Target, the cytochrome b5 heme-binding domain of Arabidopsis thaliana membrane steroid-binding protein 2: EITEEELKLYDGSDSKKPLLMAIKGQIYDVSQSRMFYGPGGPYALFAGKDASRALAKMSFEDQDLTGDISGLGAFELEALQDWEYKFMSKYVKVGTIQ

Starting antibody Fv: VH: QVQLVQSGAEVKKPGSSVKVSCKASGYTLTSRRFEWVRQAPGQGLEWMGIIHSKSGETDYNQRFKGRVTITADESTSTAYMELSSLRSEDTAVYYCARPLTLGKRYLELWGQGTLVTVSS VL: DIVMTQTPLSLSVTPGQPASISCRSSQSVEFPLGTIYLHWYLQKPGQSPQLLIYEASNRASGVPDRFSGSGSGTDFTLKISRVEAEDVGVYYCMQSFRSPATFGQGTKLEIK

Predicted starting complex, target first:
Amino acid sequence: EITEEELKLYDGSDSKKPLLMAIKGQIYDVSQSRMFYGPGGPYALFAGKDASRALAKMSFEDQDLTGDISGLGAFELEALQDWEYKFMSKYVKVGTIQ
Amino acid sequence: QVQLVQSGAEVKKPGSSVKVSCKASGYTLTSRRFEWVRQAPGQGLEWMGIIHSKSGETDYNQRFKGRVTITADESTSTAYMELSSLRSEDTAVYYCARPLTLGKRYLELWGQGTLVTVSS
Amino acid sequence: DIVMTQTPLSLSVTPGQPASISCRSSQSVEFPLGTIYLHWYLQKPGQSPQLLIYEASNRASGVPDRFSGSGSGTDFTLKISRVEAEDVGVYYCMQSFRSPATFGQGTKLEIK
């Protein structure tokens, strides 16, 4: 139960903190995949953020780095569901965004 | 075994509507994700839209927006596509299709197709 | 909309010879270091389309290994190493990266 602002502290910039990322308000520990989500990784932009919109749209645009999924159609929502299933199968949920 | 079975062919007049059904049979899984694709005679494939099985949200190809409605009945594993204000260029075979499992974005199962003929 | 362009639109092939079909998208259909949302379908005469290749290079269940797919980004290729009579039909590439999903125009393969 942390704010989006507090989540930003878990973006891999502090090596003493776990690497966290949120999807649909659920926070996942992605530390085992630091190669992808850590600093310099191809998905580093998502670390410390709710990436719901970005994953639904499959976008690296700054305006999409948010948990706001309003206005998304079924095609984008299905993509988000696919990503959510991948995360649930691979990573541990460690909290929620308030 | 596992198949999508669509309703039969229809002949319609311009300005009317058509509703095509697509029933998943041979399954034990309750998957409600369906996509619709049409093919005019001698022409290629055209994606029409999708229904998101859990939320009921739809996403339509913009060229059909306002005329197409996709629905699904989870309890009967049946999807429906309704196309209104029919024109002669809507004459086509209409397919329902879907993946076998969730998490796939490619169409593994296809219905047999439903020919809709729009003529005066 | 992402425009999918297939070449050639028609092929006539002697049995046993190879065939190659190109599909080009107007923008990338892959998420970087992730999934490629490019798929190939075959529609045999009088039949519904059937999935042939998914995610650029993976054969669908039951598809013979003479079919292979390759490519990335915007450029994709379907190859048939040795064409057989049962391979006649129309081949479509499809992207499922962006809504609306779109298909190429189709490539009709015939036996010489």

The site is largely helical. At the start, the light chain sits on a hydrophobic patch that includes Tyr43, Phe46, Met58, Phe60 and Trp83, while the heavy chain meets the stretch from Gly73 to Tyr85, including aromatic Phe75 and acidic Glu78.

Antibody residues carry H: or L: for the heavy or light chain, target residues have no prefix, and numbering is sequential along each chain. The parent is the best design so far. All structures and outcomes are computed rather than measured, with changes in binding reflecting how a structure prediction model rates each variant's interface.

## Step 1

What does H:Ile51Tyr/L:Phe31Ile do to the starting design?

Result: It ranks worse, and the parent stays. L:Phe31, in CDR-L1, lies against Tyr43, Phe46, Met58, Phe60 and Trp83, whereas H:Ile51 only grazes Glu78. A smaller, branched isoleucine may fill the aromatic patch poorly. However, the variant cannot be placed reliably on the target, and either substitution could be responsible.

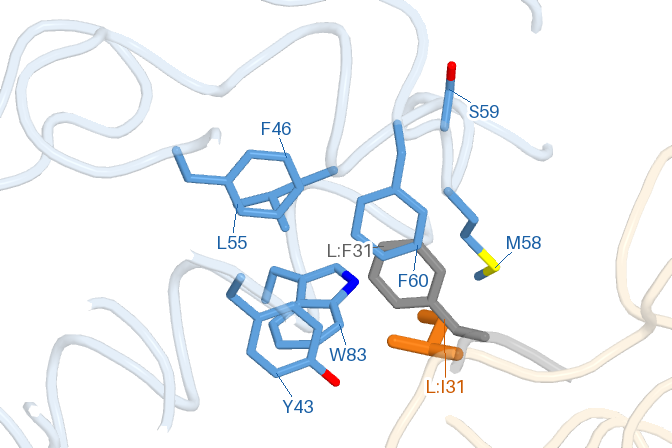
L:Phe31Ile, with the old side chain gray and the new one orange, among target residues in blue, including Tyr43, Phe46, Met58, Phe60 and Trp83. The close-ups each come from a single predicted structure, whose polar contacts are dashed; the discussion ignores those that don't recur across predictions.

## Step 2

How does L:Phe97Val, in CDR-L3, fare?

Result: Predicted affinity falls, so the substitution is dropped. The phenylalanine rests on Met58, while valine only brushes Met58 and Phe75. L:Phe31 also loses Tyr43 and Phe46, although CDR-H3 gains contacts. The ring probably suits the flexible, nonpolar methionine and helps seat the light chain.

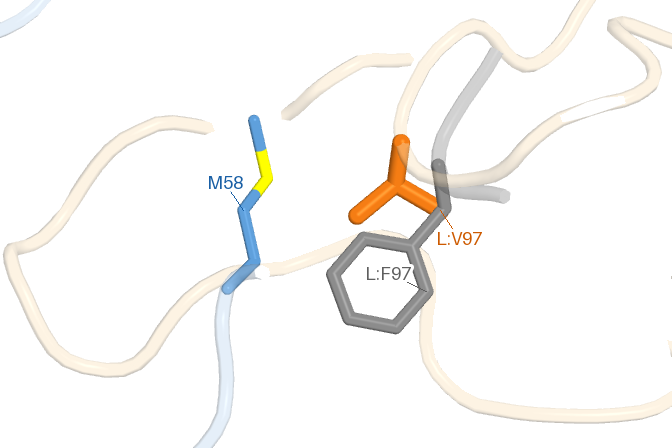
L:Phe97Val beside target Met58.

## Step 3

What follows from H:Ile50Val/H:His52Asn in CDR-H2?

Result: The pair ranks better and becomes the parent. H:Val50 settles against Phe75, which isoleucine hardly reached. H:His52 lay against Leu77 and Glu78 and hydrogen-bonded to Gln81, but asparagine finds no lasting partner. A better fit at Phe75 may outweigh those losses, though the two substitutions cannot be separated.

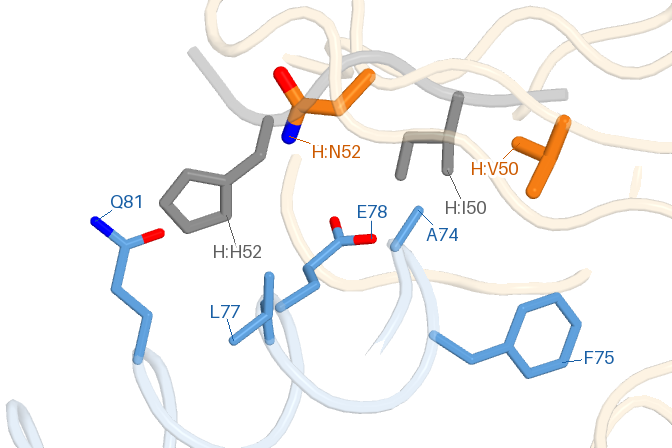
H:Ile50Val/H:His52Asn with target Ala74, Phe75, Leu77, Glu78 and Gln81.

## Step 4

L:Tyr37Phe removes a hydroxyl from CDR-L1. What is the effect?

Result: Predicted affinity rises, and the substitution is kept. The ring retains Met58 and adds Trp83, plausibly because a wholly nonpolar side chain suits these neighbours.

The antibody also shifts on the target. H:Arg32 takes over the salt bridge to Glu78 from H:Arg33, H:Asn52 reaches Phe75 and H:Glu57 reaches Gly73, while H:Trp47 leaves Phe75. Some of the benefit may therefore arise far from the substitution.

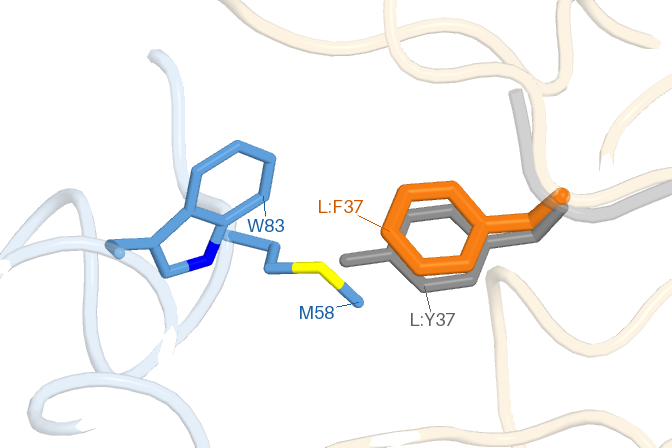
L:Tyr37Phe with target Met58 and Trp83, the old binder laid onto the new pose.

## Step 5

How does H:Asn52Asp compare with the parent?

Result: It ranks far worse and is discarded. In the parent, asparagine contacts Ala74 and Phe75 and hydrogen-bonds to Glu78. Aspartate holds none of these, the pose moves, and the Glu78 salt bridge returns to H:Arg33. A likely reason is that the carboxylate cannot donate the hydrogen bond and repels Glu78.

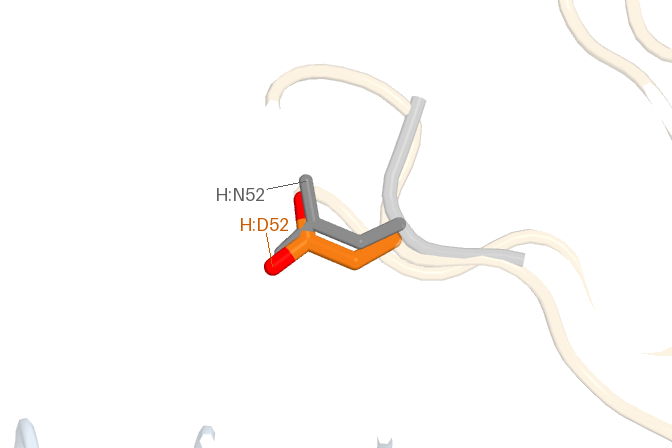
H:Asn52Asp, with the old binder laid onto the new pose and no target residue near enough to draw.

## Step 6

What happens with H:Arg32Met/H:Gly103Arg, in CDR-H1 and CDR-H3?

Result: The pair is predicted to be severely damaging, and the parent stands. Methionine gives up the salt bridge to Glu78, and the H:Asn52 hydrogen bond goes too. H:Arg103 reaches Asp82 and hydrogen-bonds to Gln81, but H:Lys104 loses its salt bridge to Asp82. Disturbed pairing with these acids may explain the drop, even though H:Arg33 picks up Glu78.

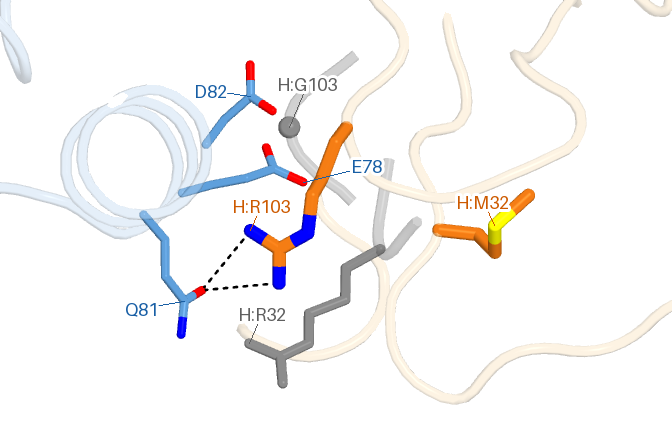
H:Arg32Met/H:Gly103Arg with target Glu78, Gln81 and Asp82.

## Step 7

Where does H:Leu102Gln, in CDR-H3, rank?

Result: It ranks about level and is not adopted. Leucine's contact with Glu78 gives way to a hydrogen bond from the new amide to Gln81. Glu78 loses its bonds to H:Arg32 and H:Asn52 and pairs with H:Arg33. These exchanges seem to balance, so losing those bonds does not always carry a penalty.

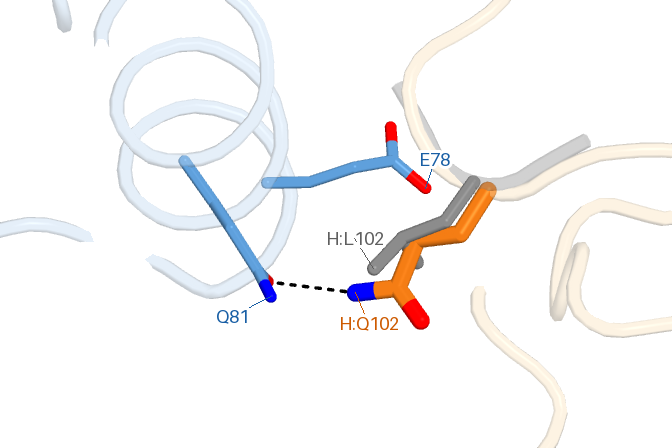
H:Leu102Gln near target Glu78 and Gln81.

## Step 8

What is predicted for H:Gly103Phe/L:Ser99Arg?

Result: The pair comes out ahead in the prediction and is carried forward. Where glycine scarcely met the target, H:Phe103 lies along Glu78, Gln81, Asp82 and Tyr85. In CDR-L3, L:Arg99 reaches Phe75, whereas serine had no stable contact. Both larger side chains cover more surface, which may outweigh the loss of the salt bridge between H:Lys104 and Asp82. That lysine also ceases to sit near the like-charged Lys86.

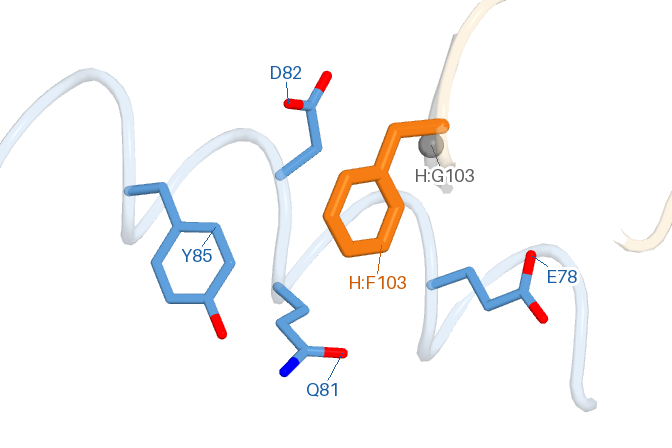
H:Gly103Phe with target Glu78, Gln81, Asp82 and Tyr85.

## Step 9

H:Asn52His/H:Phe103Gly restores two starting residues. How does it fare?

Result: It ranks worse, leaving the parent in place. Histidine keeps the Phe75 contact and the Glu78 hydrogen bond and adds Ala74. Glycine retains only a faint touch on Asp82, and the H:Arg32 salt bridge disappears. Losing the ring's broad contact is a plausible cause, but histidine may contribute.

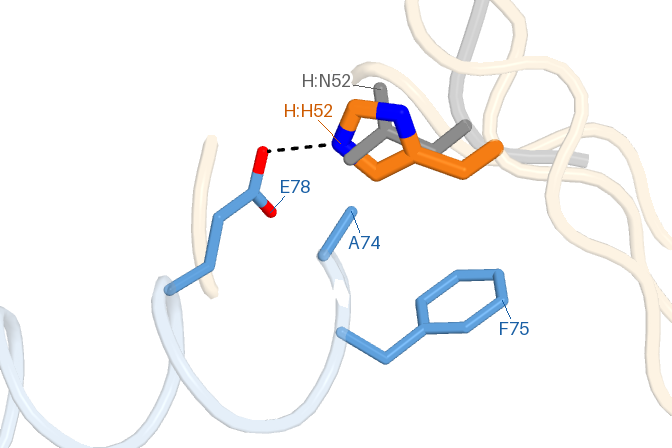
H:Asn52His with target Ala74, Phe75 and Glu78.

## Step 10

What does H:Arg32Asn/L:Phe31Trp do?

Result: Predicted affinity falls sharply, and neither is kept. Short, neutral asparagine cannot form the salt bridge to Glu78, which passes to H:Arg33. Tryptophan holds the hydrophobic patch and adds Ser59, but L:Pro32 loses Phe46, and L:Leu33 loses Lys86 and Tyr91. The lost charge, a loop displaced by the bulkier ring, or both could be to blame.

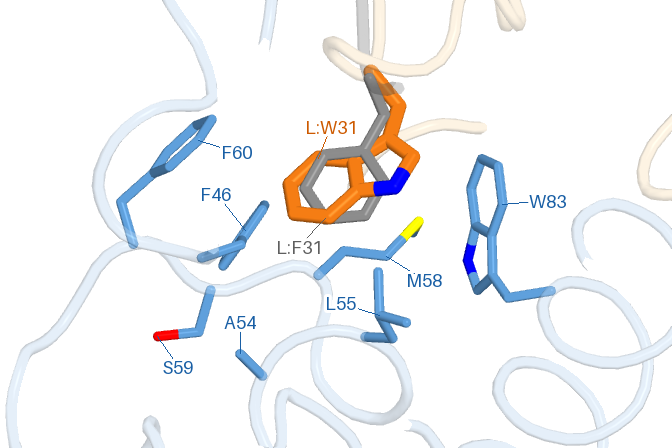
L:Phe31Trp among target residues including Phe46, Leu55, Met58, Ser59, Phe60 and Trp83.

## Step 11

How does the design respond to H:Arg32His/L:Arg99Val?

Result: It comes out behind in the prediction, so both arginines stay. Histidine only skims Glu78, without a salt bridge, and valine loses Phe75. H:Asp59 gains contact with Phe75, apparently too little to compensate. Arginine's reach may matter at either position.

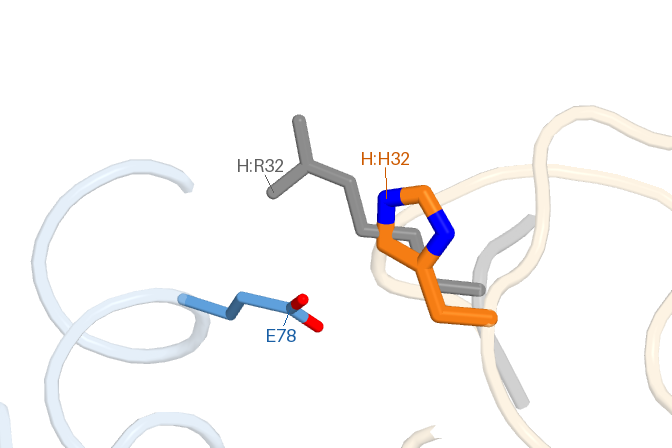
H:Arg32His beside target Glu78.

## Step 12

What is the outcome of H:Val50Trp/L:Arg99Ile?

Result: This variant ranks far worse and is set aside. Tryptophan still contacts Phe75, but isoleucine does not. H:Glu57 loses its packing against Ala74 while gaining a hydrogen bond to the Phe75 backbone, H:Phe103 leaves Tyr85, and L:Arg98 loses its bond to the Lys57 backbone. Extra bulk beside Phe75 may unsettle the interface, compounding the loss of the arginine.

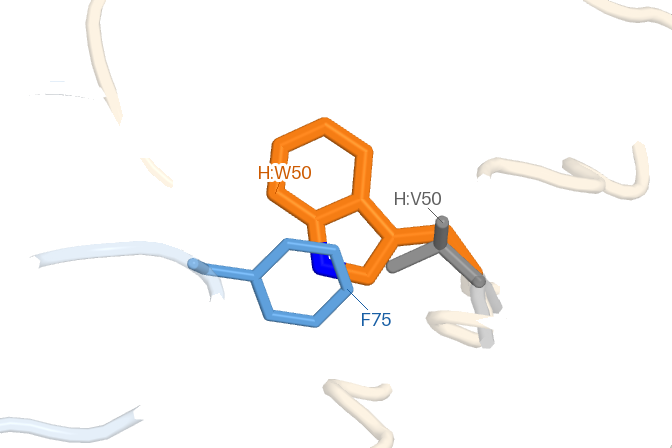
H:Val50Trp beside target Phe75.

## Step 13

H:Glu57Asn puts a shorter, neutral side chain in CDR-H2. What follows?

Result: It is predicted to be strongly damaging and is rejected. Glutamate lies across Gly73, Ala74 and Phe75 and hydrogen-bonds to the Ala74 backbone, while asparagine keeps only packing against Ala74. H:Arg32 loses its salt bridge and H:Phe103 its contact with Glu78. Backbone amides at the start of a helix often welcome a carboxylate, so both length and charge may count here.

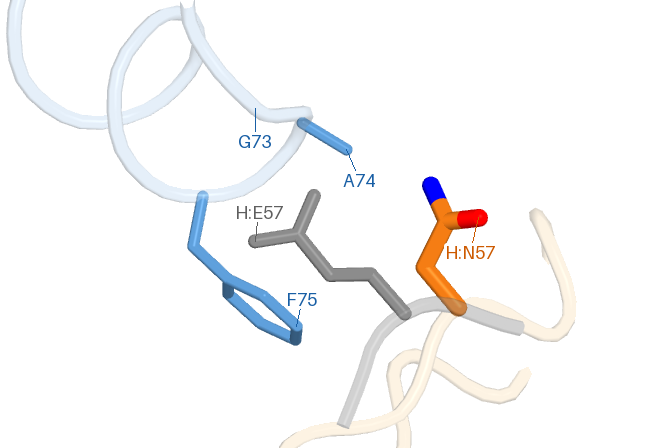
H:Glu57Asn with target Gly73, Ala74 and Phe75.

## Step 14

How does L:Pro32Val, in CDR-L1, compare?

Result: It is predicted to be advantageous and joins the parent. Valine keeps proline's contacts with Tyr43, Phe46 and Phe87 and adds Leu55 and Trp83. Neighbouring L:Leu33 also gains Trp83. The branched side chain probably fills the hydrophobic patch more fully, perhaps helped by a less constrained backbone.

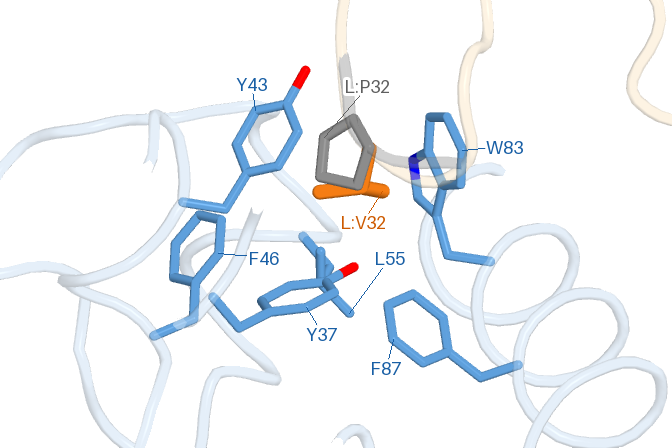
L:Pro32Val among target Tyr37, Tyr43, Phe46, Leu55, Trp83 and Phe87.

## Step 15

What does H:Arg105Pro do in CDR-H3?

Result: Predicted affinity is about unchanged, and the parent is retained. Arginine only grazes Met58, and proline makes no persistent contact. The position seems to contribute little, even to the point of accepting a very different residue.

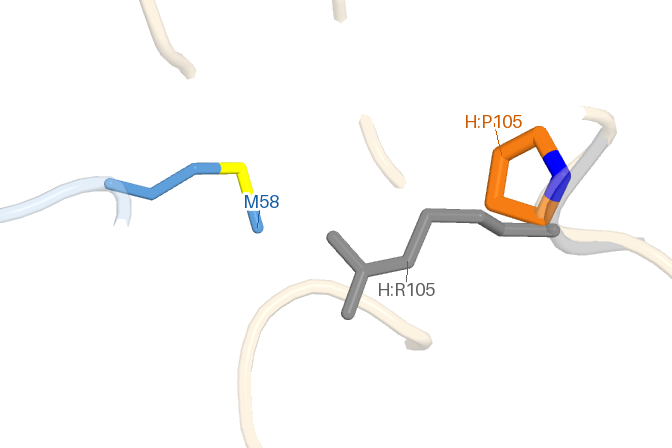
H:Arg105Pro near target Met58.

## Step 16

Where does H:Val50Glu/L:Thr35Tyr land?

Result: It comes out about even in the prediction and is not carried forward. Glutamate maintains the Phe75 contact, presumably through its methylene groups. Tyrosine keeps threonine's contact with Trp83 and adds Lys86, but H:Phe103 loses Tyr85 and L:Val32 loses Leu55. Gains and losses may cancel.

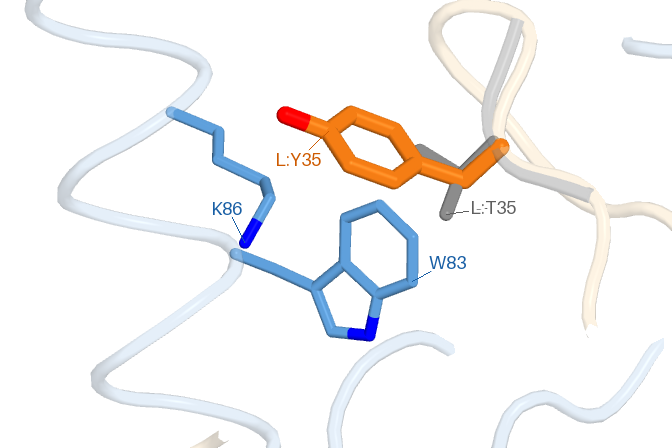
L:Thr35Tyr with target Trp83 and Lys86.

## Step 17

H:Ile51Trp/L:Val32Met enlarges two side chains. What is the effect?

Result: The pair is predicted to be tolerated, with no clear gain, so the parent stays. Tryptophan, like isoleucine, hardly meets Phe75. Methionine preserves valine's contacts and extends to Met21. The patch appears to accept a longer, flexible nonpolar residue, though the added contact brings no evident benefit in this pairing.

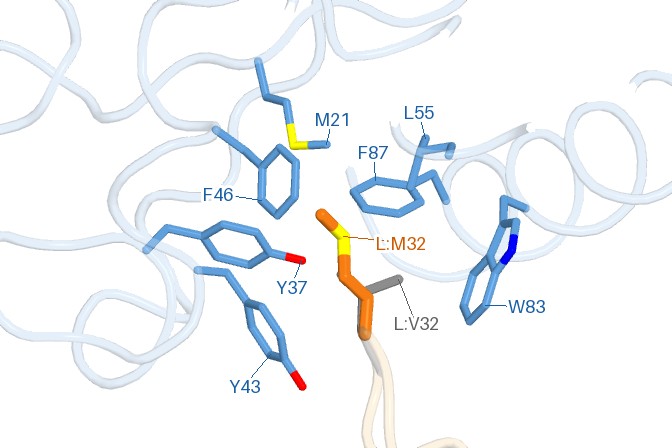
L:Val32Met among target Met21, Tyr37, Tyr43, Phe46, Leu55, Trp83 and Phe87.

## Step 18

How does H:Phe103Arg/L:Phe37Tyr fare?

Result: It ranks worse and is dropped. Arginine forms a salt bridge with Asp82 and a hydrogen bond to Gln81 but gives up Tyr85, and H:Arg32 loses its bridge to Glu78. L:Tyr37 keeps Met58 and loses Trp83, mirroring step 4. The restored hydroxyl could account for the decline, so the arginine's own effect is uncertain.

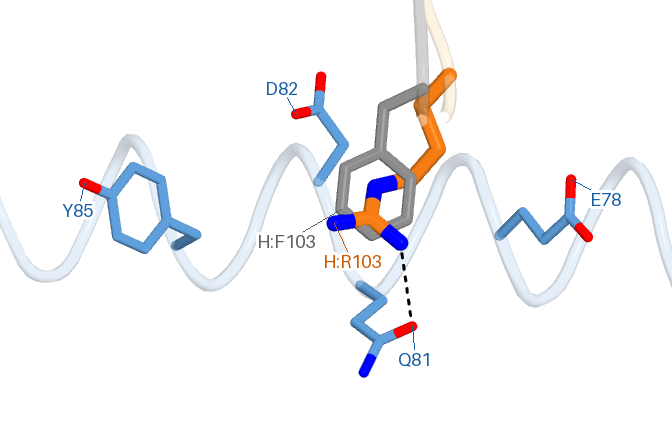
H:Phe103Arg with target Glu78, Gln81, Asp82 and Tyr85.

## The resulting design

The best design is the parent from step 14, which carries H:Ile50Val/H:His52Asn/H:Gly103Phe and L:Pro32Val/L:Tyr37Phe/L:Ser99Arg. It ranks far better than the start, and its interface is predicted with confidence.

Final sequence: VH: QVQLVQSGAEVKKPGSSVKVSCKASGYTLTSRRFEWVRQAPGQGLEWMGVINSKSGETDYNQRFKGRVTITADESTSTAYMELSSLRSEDTAVYYCARPLTLFKRYLELWGQGTLVTVSS VL: DIVMTQTPLSLSVTPGQPASISCRSSQSVEFVLGTIFLHWYLQKPGQSPQLLIYEASNRASGVPDRFSGSGSGTDFTLKISRVEAEDVGVYYCMQSFRRPATFGQGTKLEIK

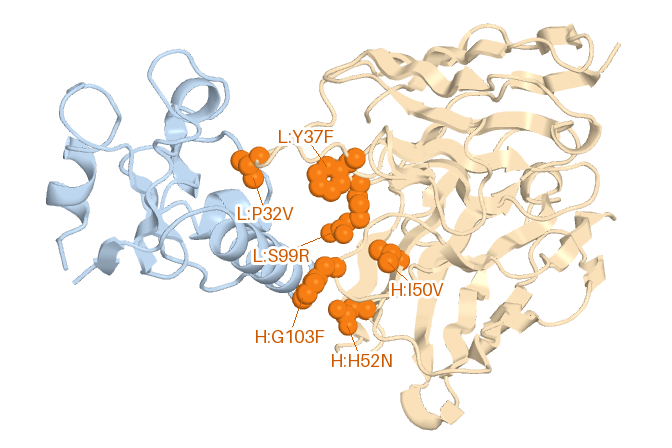
The whole final complex, with the target pale blue, the binder pale orange and the side chains that differ from the start as orange spheres.

## What this target wants

On the hydrophobic patch, the predictions favor closely fitting nonpolar side chains: L:Phe31, valine or possibly methionine at L:32, and L:Leu33, with L:Phe37 against Met58 and Trp83 and L:Phe97 on Met58. Single substitutions directly support L:Val32, L:Phe37 and L:Phe97. Alongside them, L:Arg98 hydrogen-bonds to the backbone of Lys57 and Met58.

From Gly73 to Tyr85, they favor mixed chemistry: glutamate at H:57 for the Ala74 backbone, and a neutral hydrogen-bond donor at H:52 with arginine at H:32 for Glu78. H:Val50 and L:Arg99 flank Phe75, and H:Phe103 covers the helix out to Tyr85. The evidence for H:Arg32, H:Val50, H:Phe103 and L:Arg99 comes from paired substitutions and is less certain.

The predictions argue against aspartate at H:52, asparagine at H:57, valine at L:97 and tyrosine at L:37. More tentatively, they disfavor replacing H:Arg32, L:Phe31 or L:Arg99, or placing tryptophan at H:50. There appears to be more freedom at H:102 and H:105.